Shaping a nanobody against a Paenibacillus MarR-family regulator

The target, a MarR-family DNA-binding transcriptional regulator from Paenibacillus (possibly one domain of it): MQGDRGEGHPLGRLILELRRLERNPRHYGGIGPLTPTEIHTIDAIGREEGILMSELAARLGITKGAASQMIGRLEAKALVRRTPHPGDSRSVIVSLEEQGKVAHKAHEELHRSFYNHLRSELGAEGIRTFEEGVEKFIAFLRK

The starting nanobody: QVQLVESGGGLVQPGRSLRLSCAASGYTLSRAFVAWYRQAPGKQRELVASIGRDNKAYYADSVKGRFTISRDNGKNTVYLQMNSLKPEDTAVYYCNVITRNYWGQGTQVTVSS

A model of the two together, with the target as the first chain:
């Protein structure tokens, strides 16, 4: 048996580590510092096509107002840009500036490096099982 | 280098149809925000239709129900199907990638008896 629930449980430890990263933001490709929330927002926007503010809010699981405030902060850092939607004055398209694309690419490479490391530890079958477990957990949380 | 090329324009009689194409090189249109604009002689350029990454389309009131914007990812092309054409649709039609401000050279559409 692994340790007591809540004290040694891997999920509990993961939550604490994510909170630590939020307090100690990192640089991505020399761009930063950026919190996990900020870099994942950049990831959700994507390097090439942009995204509606409403769709971005939905992807992030936050209100459109909260998304707009976050984008305002990233825009102040020159990482993203807002473009008015030409057919709908209430809609805004969010896209990455060049520095935002640099950060996005660096984050993507970090993610790839993580999976390469995880593959060396668990093998291809182990990765598949791990990903299946994560997807099932996500589905459970969304109930 | 990014290039957008419009095609499919021409001279047609009122009530007929045309299909415009916007083909891209150096840029992938598959999830891009793309718009069609038109400009008649002596008039300001105006929005006709746009399509977003979710394929949701928007139309100017003057063309709703007659024009359809669509995307073919396999051909890296965005289309404007123009039905029930009217003389007031006469213009040069331009393709635009909204978030990057890329423009094509335009294709002439003339609707006349």
């Amino acid at each position: 048996m692994q340790g007591d629930r809540g004290e040694g449980h891997p999920l509990g430890r993961l939550i604490l580590e994510l909170r630590r990263l939020e307090r100690n933001p990192r640089h991505y490709g020399g761009i930063g510092p950026l919190t996990p929330t900020e870099i994942h927002t950049i990831d959700a926007i994507g390097r090439e096509e942009g995204i509606l503010m409403s769709e971005l809010a939905a992807r992030l699981g936050i209100t459109k107002g909260a998304a707009s405030q976050m984008i305002g902060r990233l825009e102040a850092k020159a990482l993203v840009r807002r473009t008015p939607h030409p057919g709908d004055s209430r809609s805004v398209i969010v896209s990455l500036e060049e520095q935002g694309k640099v950060a996005h690419k660096a984050h993507e490479e970090l993610h790839r490096s993580f999976y390469n490391h995880l593959r060396s530890e668990l093998g291809a079958e182990g990765i598949r099982t791990f990903e299946e477990g994560v997807e099932k957990f996500i589905a459970f949380l969304r109930k | 280098q990014v290039q957008l090329v419009e095609s499919g324009g021409g001279l047609v009689q009122p009530g007929r149809s045309l299909r415009l194409s916007c083909a891209a090189s150096g840029y992938t249109l598959s999830r891009a925000f793309v718009a069609w604009y038109r400009q008649a002689p002596g008039k300001q350029r105006e929005l006709v239709a746009s399509i977003g990454r979710d394929n949701k389309a928007y139309y100017a009131d003057s063309v709703k129900g007659r024009f359809t914007i669509s995307r073919d990812n396999g051909k890296n092309t965005v289309y404007l199907q123009m039905n029930s054409l009217k003389p007031e649709d006469t213009a040069v039609y331009y393709c635009n990638v909204i978030t990057r401000n890329y423009w094509g050279q335009g294709t002439q559409v003339t609707v006349s008896s």

The site on the target takes in a loop from Glu48 to Leu52, another from His85 to Asp88, strand residues including Arg81, Ile93 and Ser95, and helix residues Arg59 and Lys101. Numbering is sequential along each chain, without an antibody scheme. All structures and binding outcomes here are computed, and none has been measured. Each round edits the nanobody and is compared with the running best.

With Y27F+T99V, does the binder become less sticky toward the target? No, it is predicted to be stickier, and both edits carry forward. In CDR1, Tyr27 hydrogen-bonds to the backbone of target Glu48, whereas Phe27 rests against Glu49. In CDR3, Val99 keeps threonine's backbone hydrogen bond to target Arg81 and its contact with Ile93, but leaves Ser95. Shedding hydroxyls may make these surfaces easier to bury, though neither edit can be credited alone.

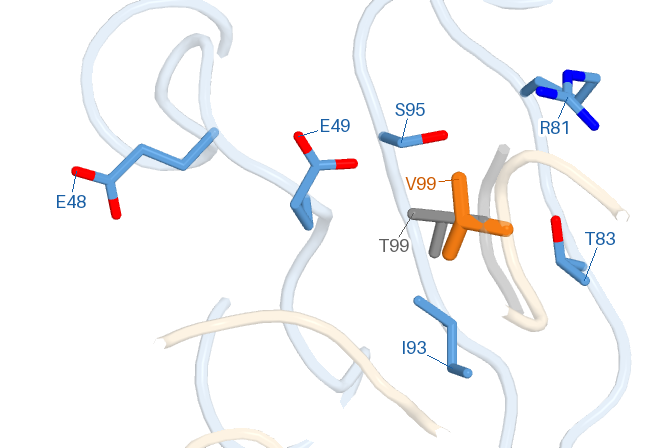
T99V near target Arg81, Ile93 and Ser95, with the old side chain gray, the new one orange and target residues blue. Only one of the repeated predictions is pictured each time, with dashes for its possible hydrogen bonds; some don't hold up in repeat predictions, and the text doesn't count them.

Should F27H+F33L be a priority to make? No, predicted binding falls sharply. The binder's Phe27 lies against target Glu49, and its CDR1 neighbor Phe33 covers Ile51, Leu52 and Ile93. The variant has no reliable modelled placement, so its contacts are unknown.

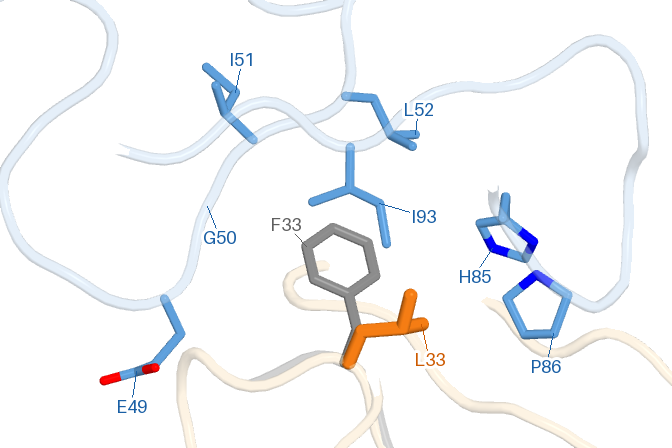
F33L, overlaid on the earlier design's pose, near target Ile51, Leu52 and Ile93.

What affinity change is expected for S50V? An increase, and Val50 joins the running best. Serine at this CDR2 position only grazes target His85, while valine sits against it, probably offering the ring a better nonpolar surface. The binder's Tyr58 also trades contact with target Asp88 for a hydrogen bond to the Gly87 backbone.

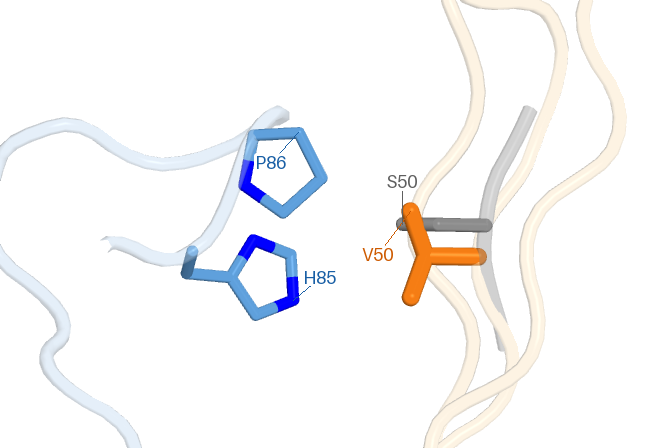
S50V beside target His85 and Pro86.

If we introduce A32Y+R100Y, should the binder improve? No, expect a steep decline. Position 32 in CDR1 touches target Glu49 as either alanine or tyrosine, but binder Phe27 loses that contact. In CDR3, Arg100 forms a salt bridge with Glu49, while Tyr100 merely brushes Lys101. The lost bridge or the added bulk could be responsible.

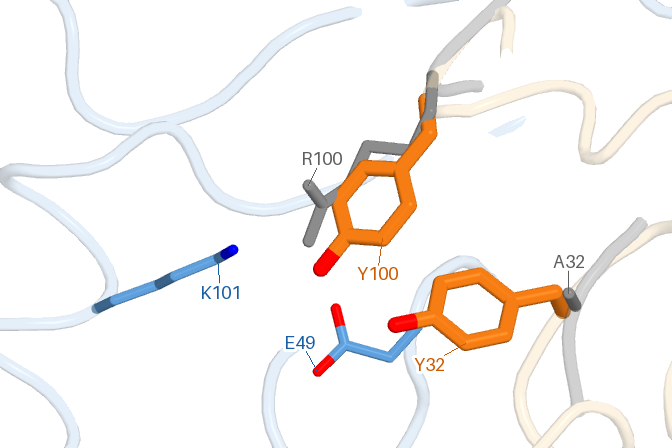
R100Y and A32Y with target Glu49 and Lys101.

Does F33L alone make the binder less sticky? Yes, much less, by prediction. Leucine still reaches target Leu52 and Ile93 but loses the phenyl ring's contacts with Gly50 and Ile51. This hydrophobic patch seems to need a broad, flat side chain, which may also explain the second round.

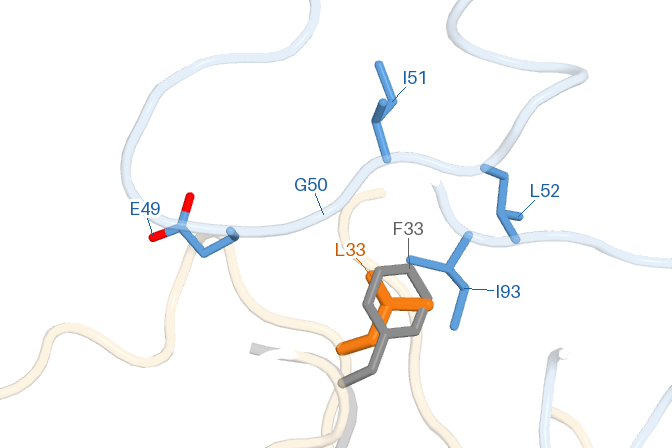
F33L among target Gly50, Ile51, Leu52 and Ile93.

Is Y58H worth prioritizing? Not particularly; predicted binding is about the same, and tyrosine stays. In CDR2, Tyr58 touches target His85 and Gly87 and hydrogen-bonds to the Gly87 backbone. Histidine retains only His85, suggesting that reaching farther along this loop adds little.

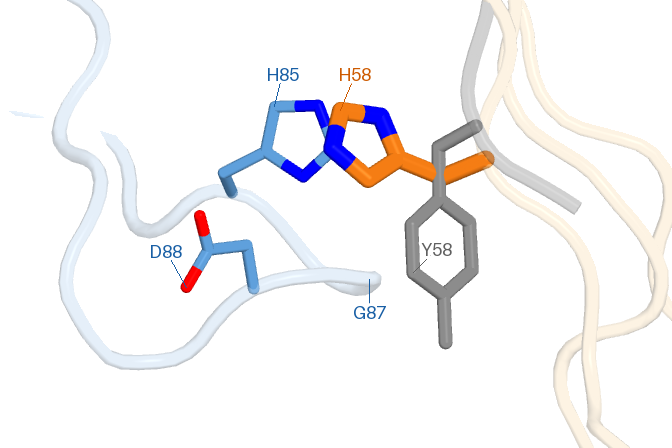
Y58H beside target His85, Gly87 and Asp88.

What is the expected affinity change for G52D? An increase, so Asp52 carries forward. Glycine at this CDR2 position makes no lasting contact, whereas aspartate hydrogen-bonds to target His85, and binder Phe33 now touches that histidine too. A short carboxylate suits a histidine's ring NH and plausibly holds it in place.

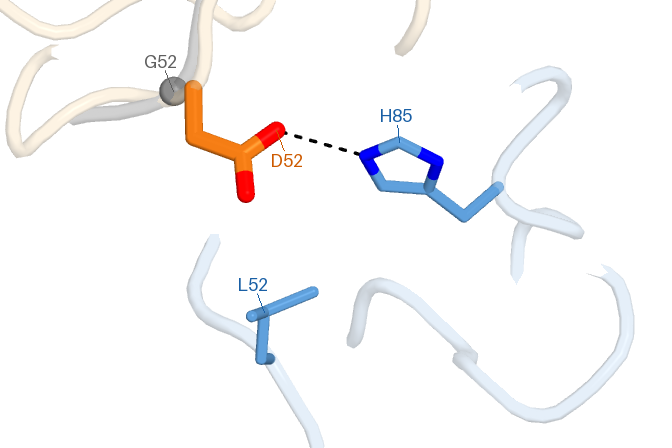
G52D near target Leu52 and His85.

Should we expect F27V+I98K to improve the binder? No, expect a large decline. Val27 still touches target Glu49, and Lys98 in CDR3 still touches Pro86 as isoleucine does, so the contacts do not explain the drop. Burying a charge beside proline could be costly, but the smaller residue at 27 may also matter.

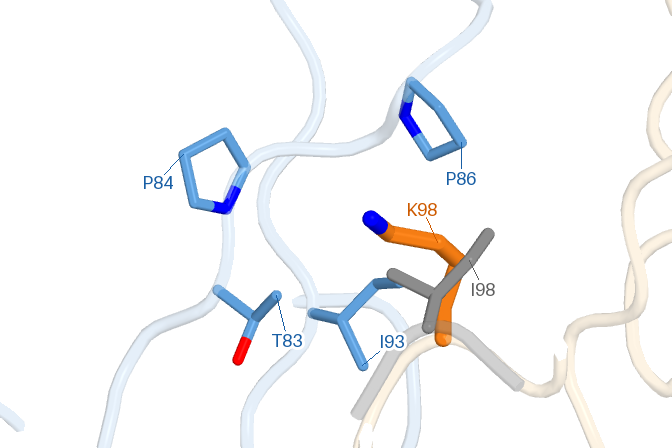
I98K near target Thr83, Pro84, Pro86 and Ile93.

Does the binder become less sticky with R53L? Yes, it is modelled as less sticky. Arg53 in CDR2 hydrogen-bonds to the backbone of target Gly50 and lies along Ile51; leucine gives up both and touches Glu48. Those interactions apparently outweigh any repulsion from target Arg59, and new backbone hydrogen bonds from binder Arg31 do not compensate.

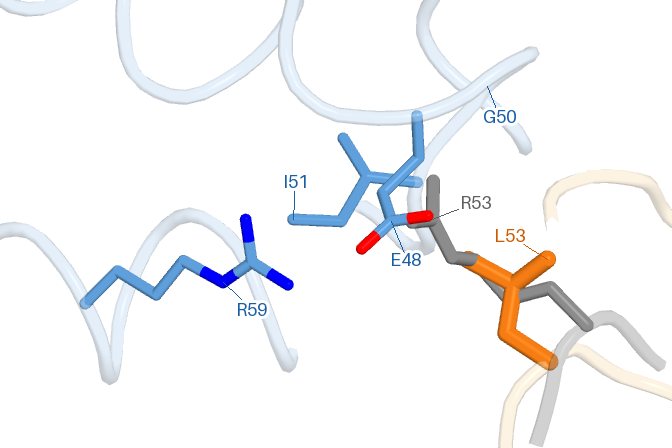
R53L with target Glu48, Gly50, Ile51 and Arg59.

Should I98V be prioritized? There is no particular reason; computed binding is essentially unchanged, and isoleucine remains. Valine preserves the contact with target Pro86, which binder Val50 now shares. Either branched hydrophobic residue seems adequate against the proline ring.

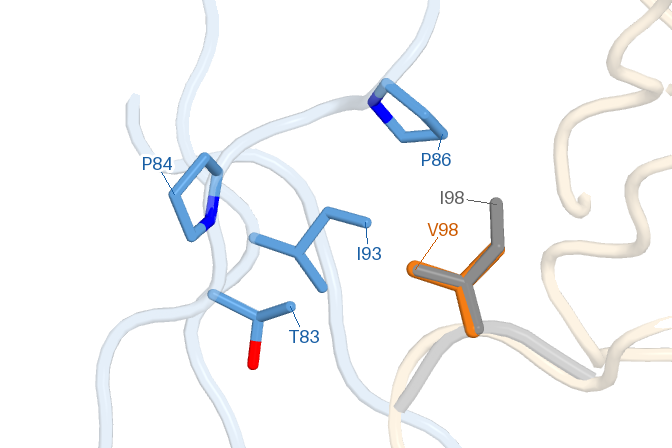
I98V near target Thr83, Pro84, Pro86 and Ile93.

What affinity change is expected from Y58H with binder Asp52 now present? None to speak of, and tyrosine is retained. Tyr58 here spans target His85, Gly87 and Asp88, while histidine meets only His85. Again the outer contacts look dispensable.

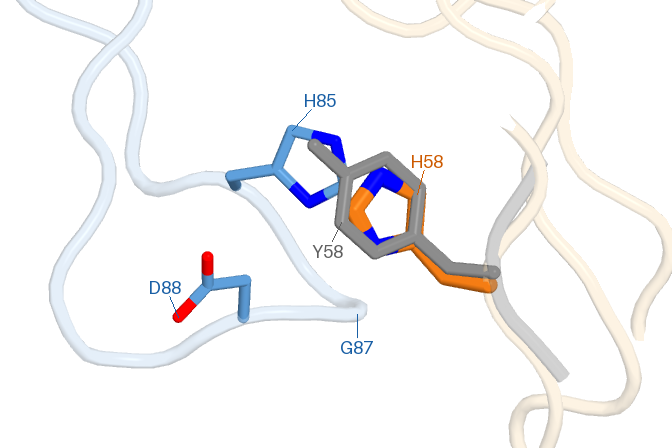
Y58H alongside target His85, Gly87 and Asp88.

If we introduce V50L+I98K, should the binder improve? No, expect a severe decline. Val50 and Ile98 rest on target His85 and Pro86 respectively, and no dependable binding arrangement emerges once both change. Lys98 is common to this drop and the eighth round's, making it a suspect, but leucine could also crowd the loop.

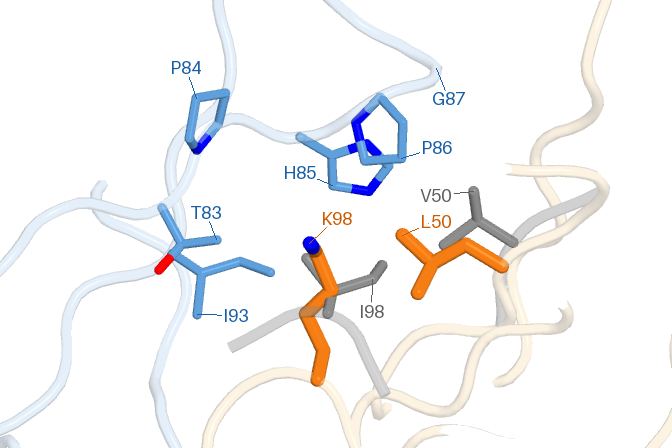
I98K and V50L around target His85 and Pro86.

With F33W+Y58S, does the binder become less sticky? Yes, that is the prediction. Compared with phenylalanine, Trp33 adds target Glu49 and a hydrogen bond to the Gly50 backbone but loses Ile51. Ser58 scarcely reaches His85 and leaves Gly87 and Asp88, while binder Asp52 loses its bond to His85. Either edit might unsettle the grip on that histidine.

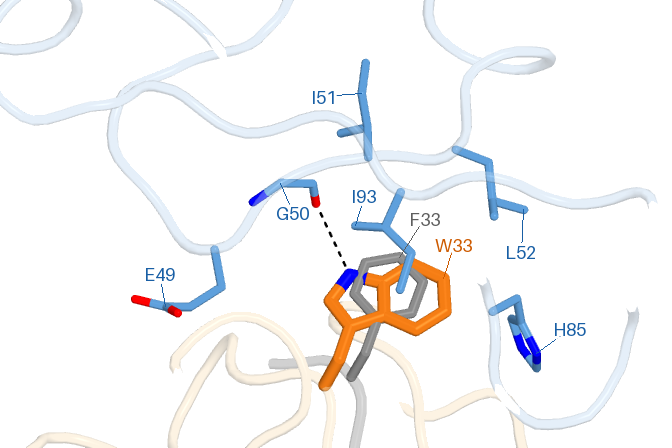
F33W among target Glu49, Gly50, Ile51, Leu52, His85 and Ile93.

Should D52R be a priority to make? No, predicted binding falls a long way. Arginine leans on target Leu52 and forfeits aspartate's hydrogen bond to His85. Binder Phe33 also loses His85, and binder Arg53 loses Ile51. A long, positive side chain probably disrupts its neighbors where a short acid fits.

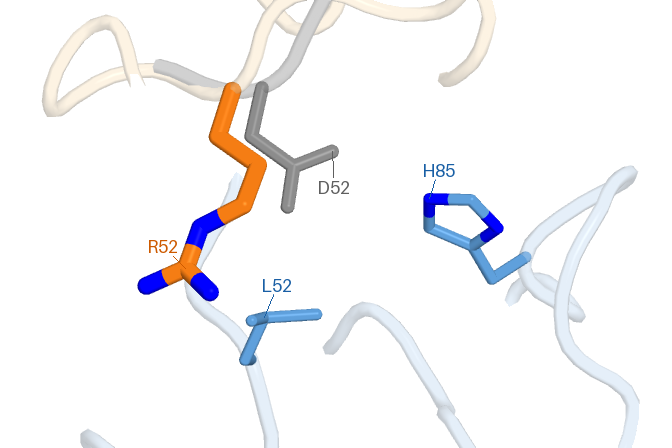
D52R near target Leu52 and His85.

What is the expected affinity change for K56S? Essentially none, and lysine stays. Neither residue makes a persistent target contact from this CDR2 position, which likely explains the indifference.

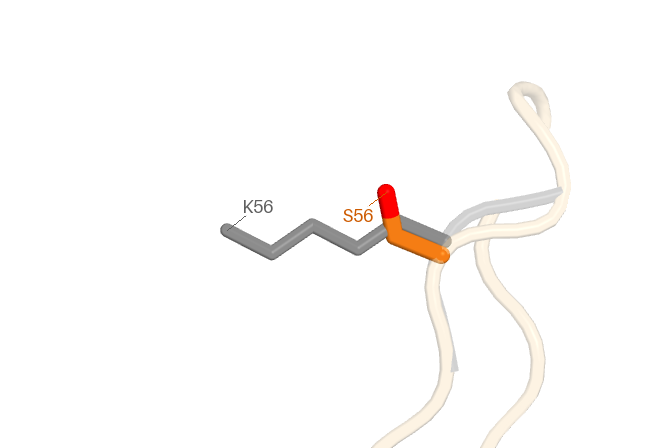
K56S, with no target residue near enough to draw.

Should we expect V99F to improve the binder? No, expect a major decline. Val99 touches target Ile93 while its backbone hydrogen-bonds to Arg81. With phenylalanine, no trustworthy bound structure is found. Since threonine and valine both maintain that bond, the ring may simply be too large for so close an approach.

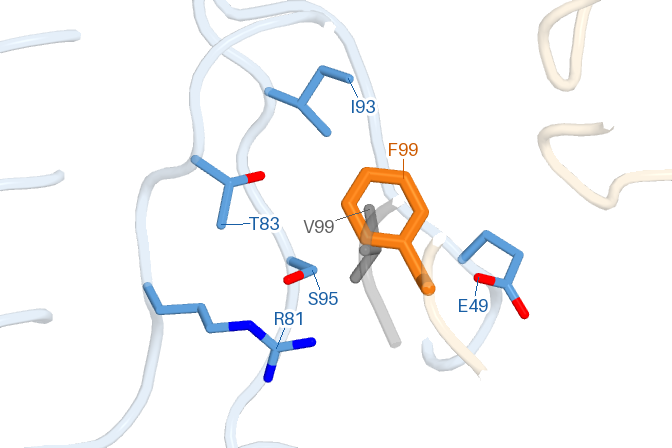
V99F near target Arg81, Thr83, Ile93 and Ser95.

The best design overall carries Y27F+S50V+G52D+T99V. It is predicted to bind far better than the start, and its interface is modelled with confidence.

Its sequence: QVQLVESGGGLVQPGRSLRLSCAASGFTLSRAFVAWYRQAPGKQRELVAVIDRDNKAYYADSVKGRFTISRDNGKNTVYLQMNSLKPEDTAVYYCNVIVRNYWGQGTQVTVSS

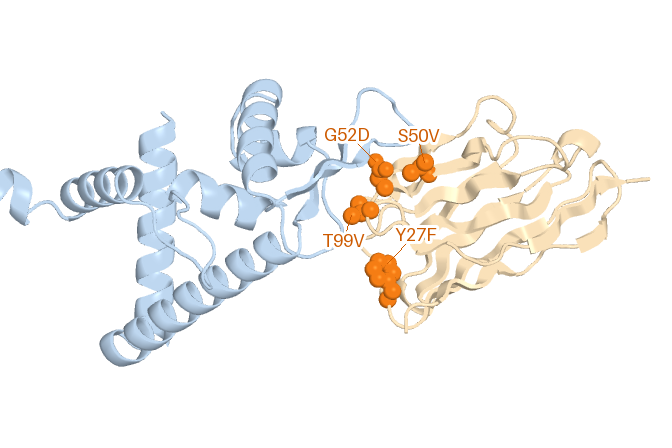
The final complex, target pale blue and binder pale orange, with side chains that differ from the start as orange spheres.

For this target, the predictions favor phenylalanine at binder position 33, spread over target Ile51, Leu52 and Ile93. Around target His85 they favor valine at 50, a short hydrogen-bond acceptor such as aspartate at 52, and tyrosine or histidine at 58. Target Pro86 takes isoleucine or valine at 98, alongside the binder's framework Leu47. A compact residue at 99 keeps the backbone bond to target Arg81, and arginine at 53 engages the target's Gly50 backbone. Binder Phe27, Ala32 and Arg100 meet target Glu49, though their individual worth is untested.

The predictions argue against leucine at binder positions 33 or 53, arginine at 52 and phenylalanine at 99. Lysine at 98 also deserves caution, although it appears only in paired edits.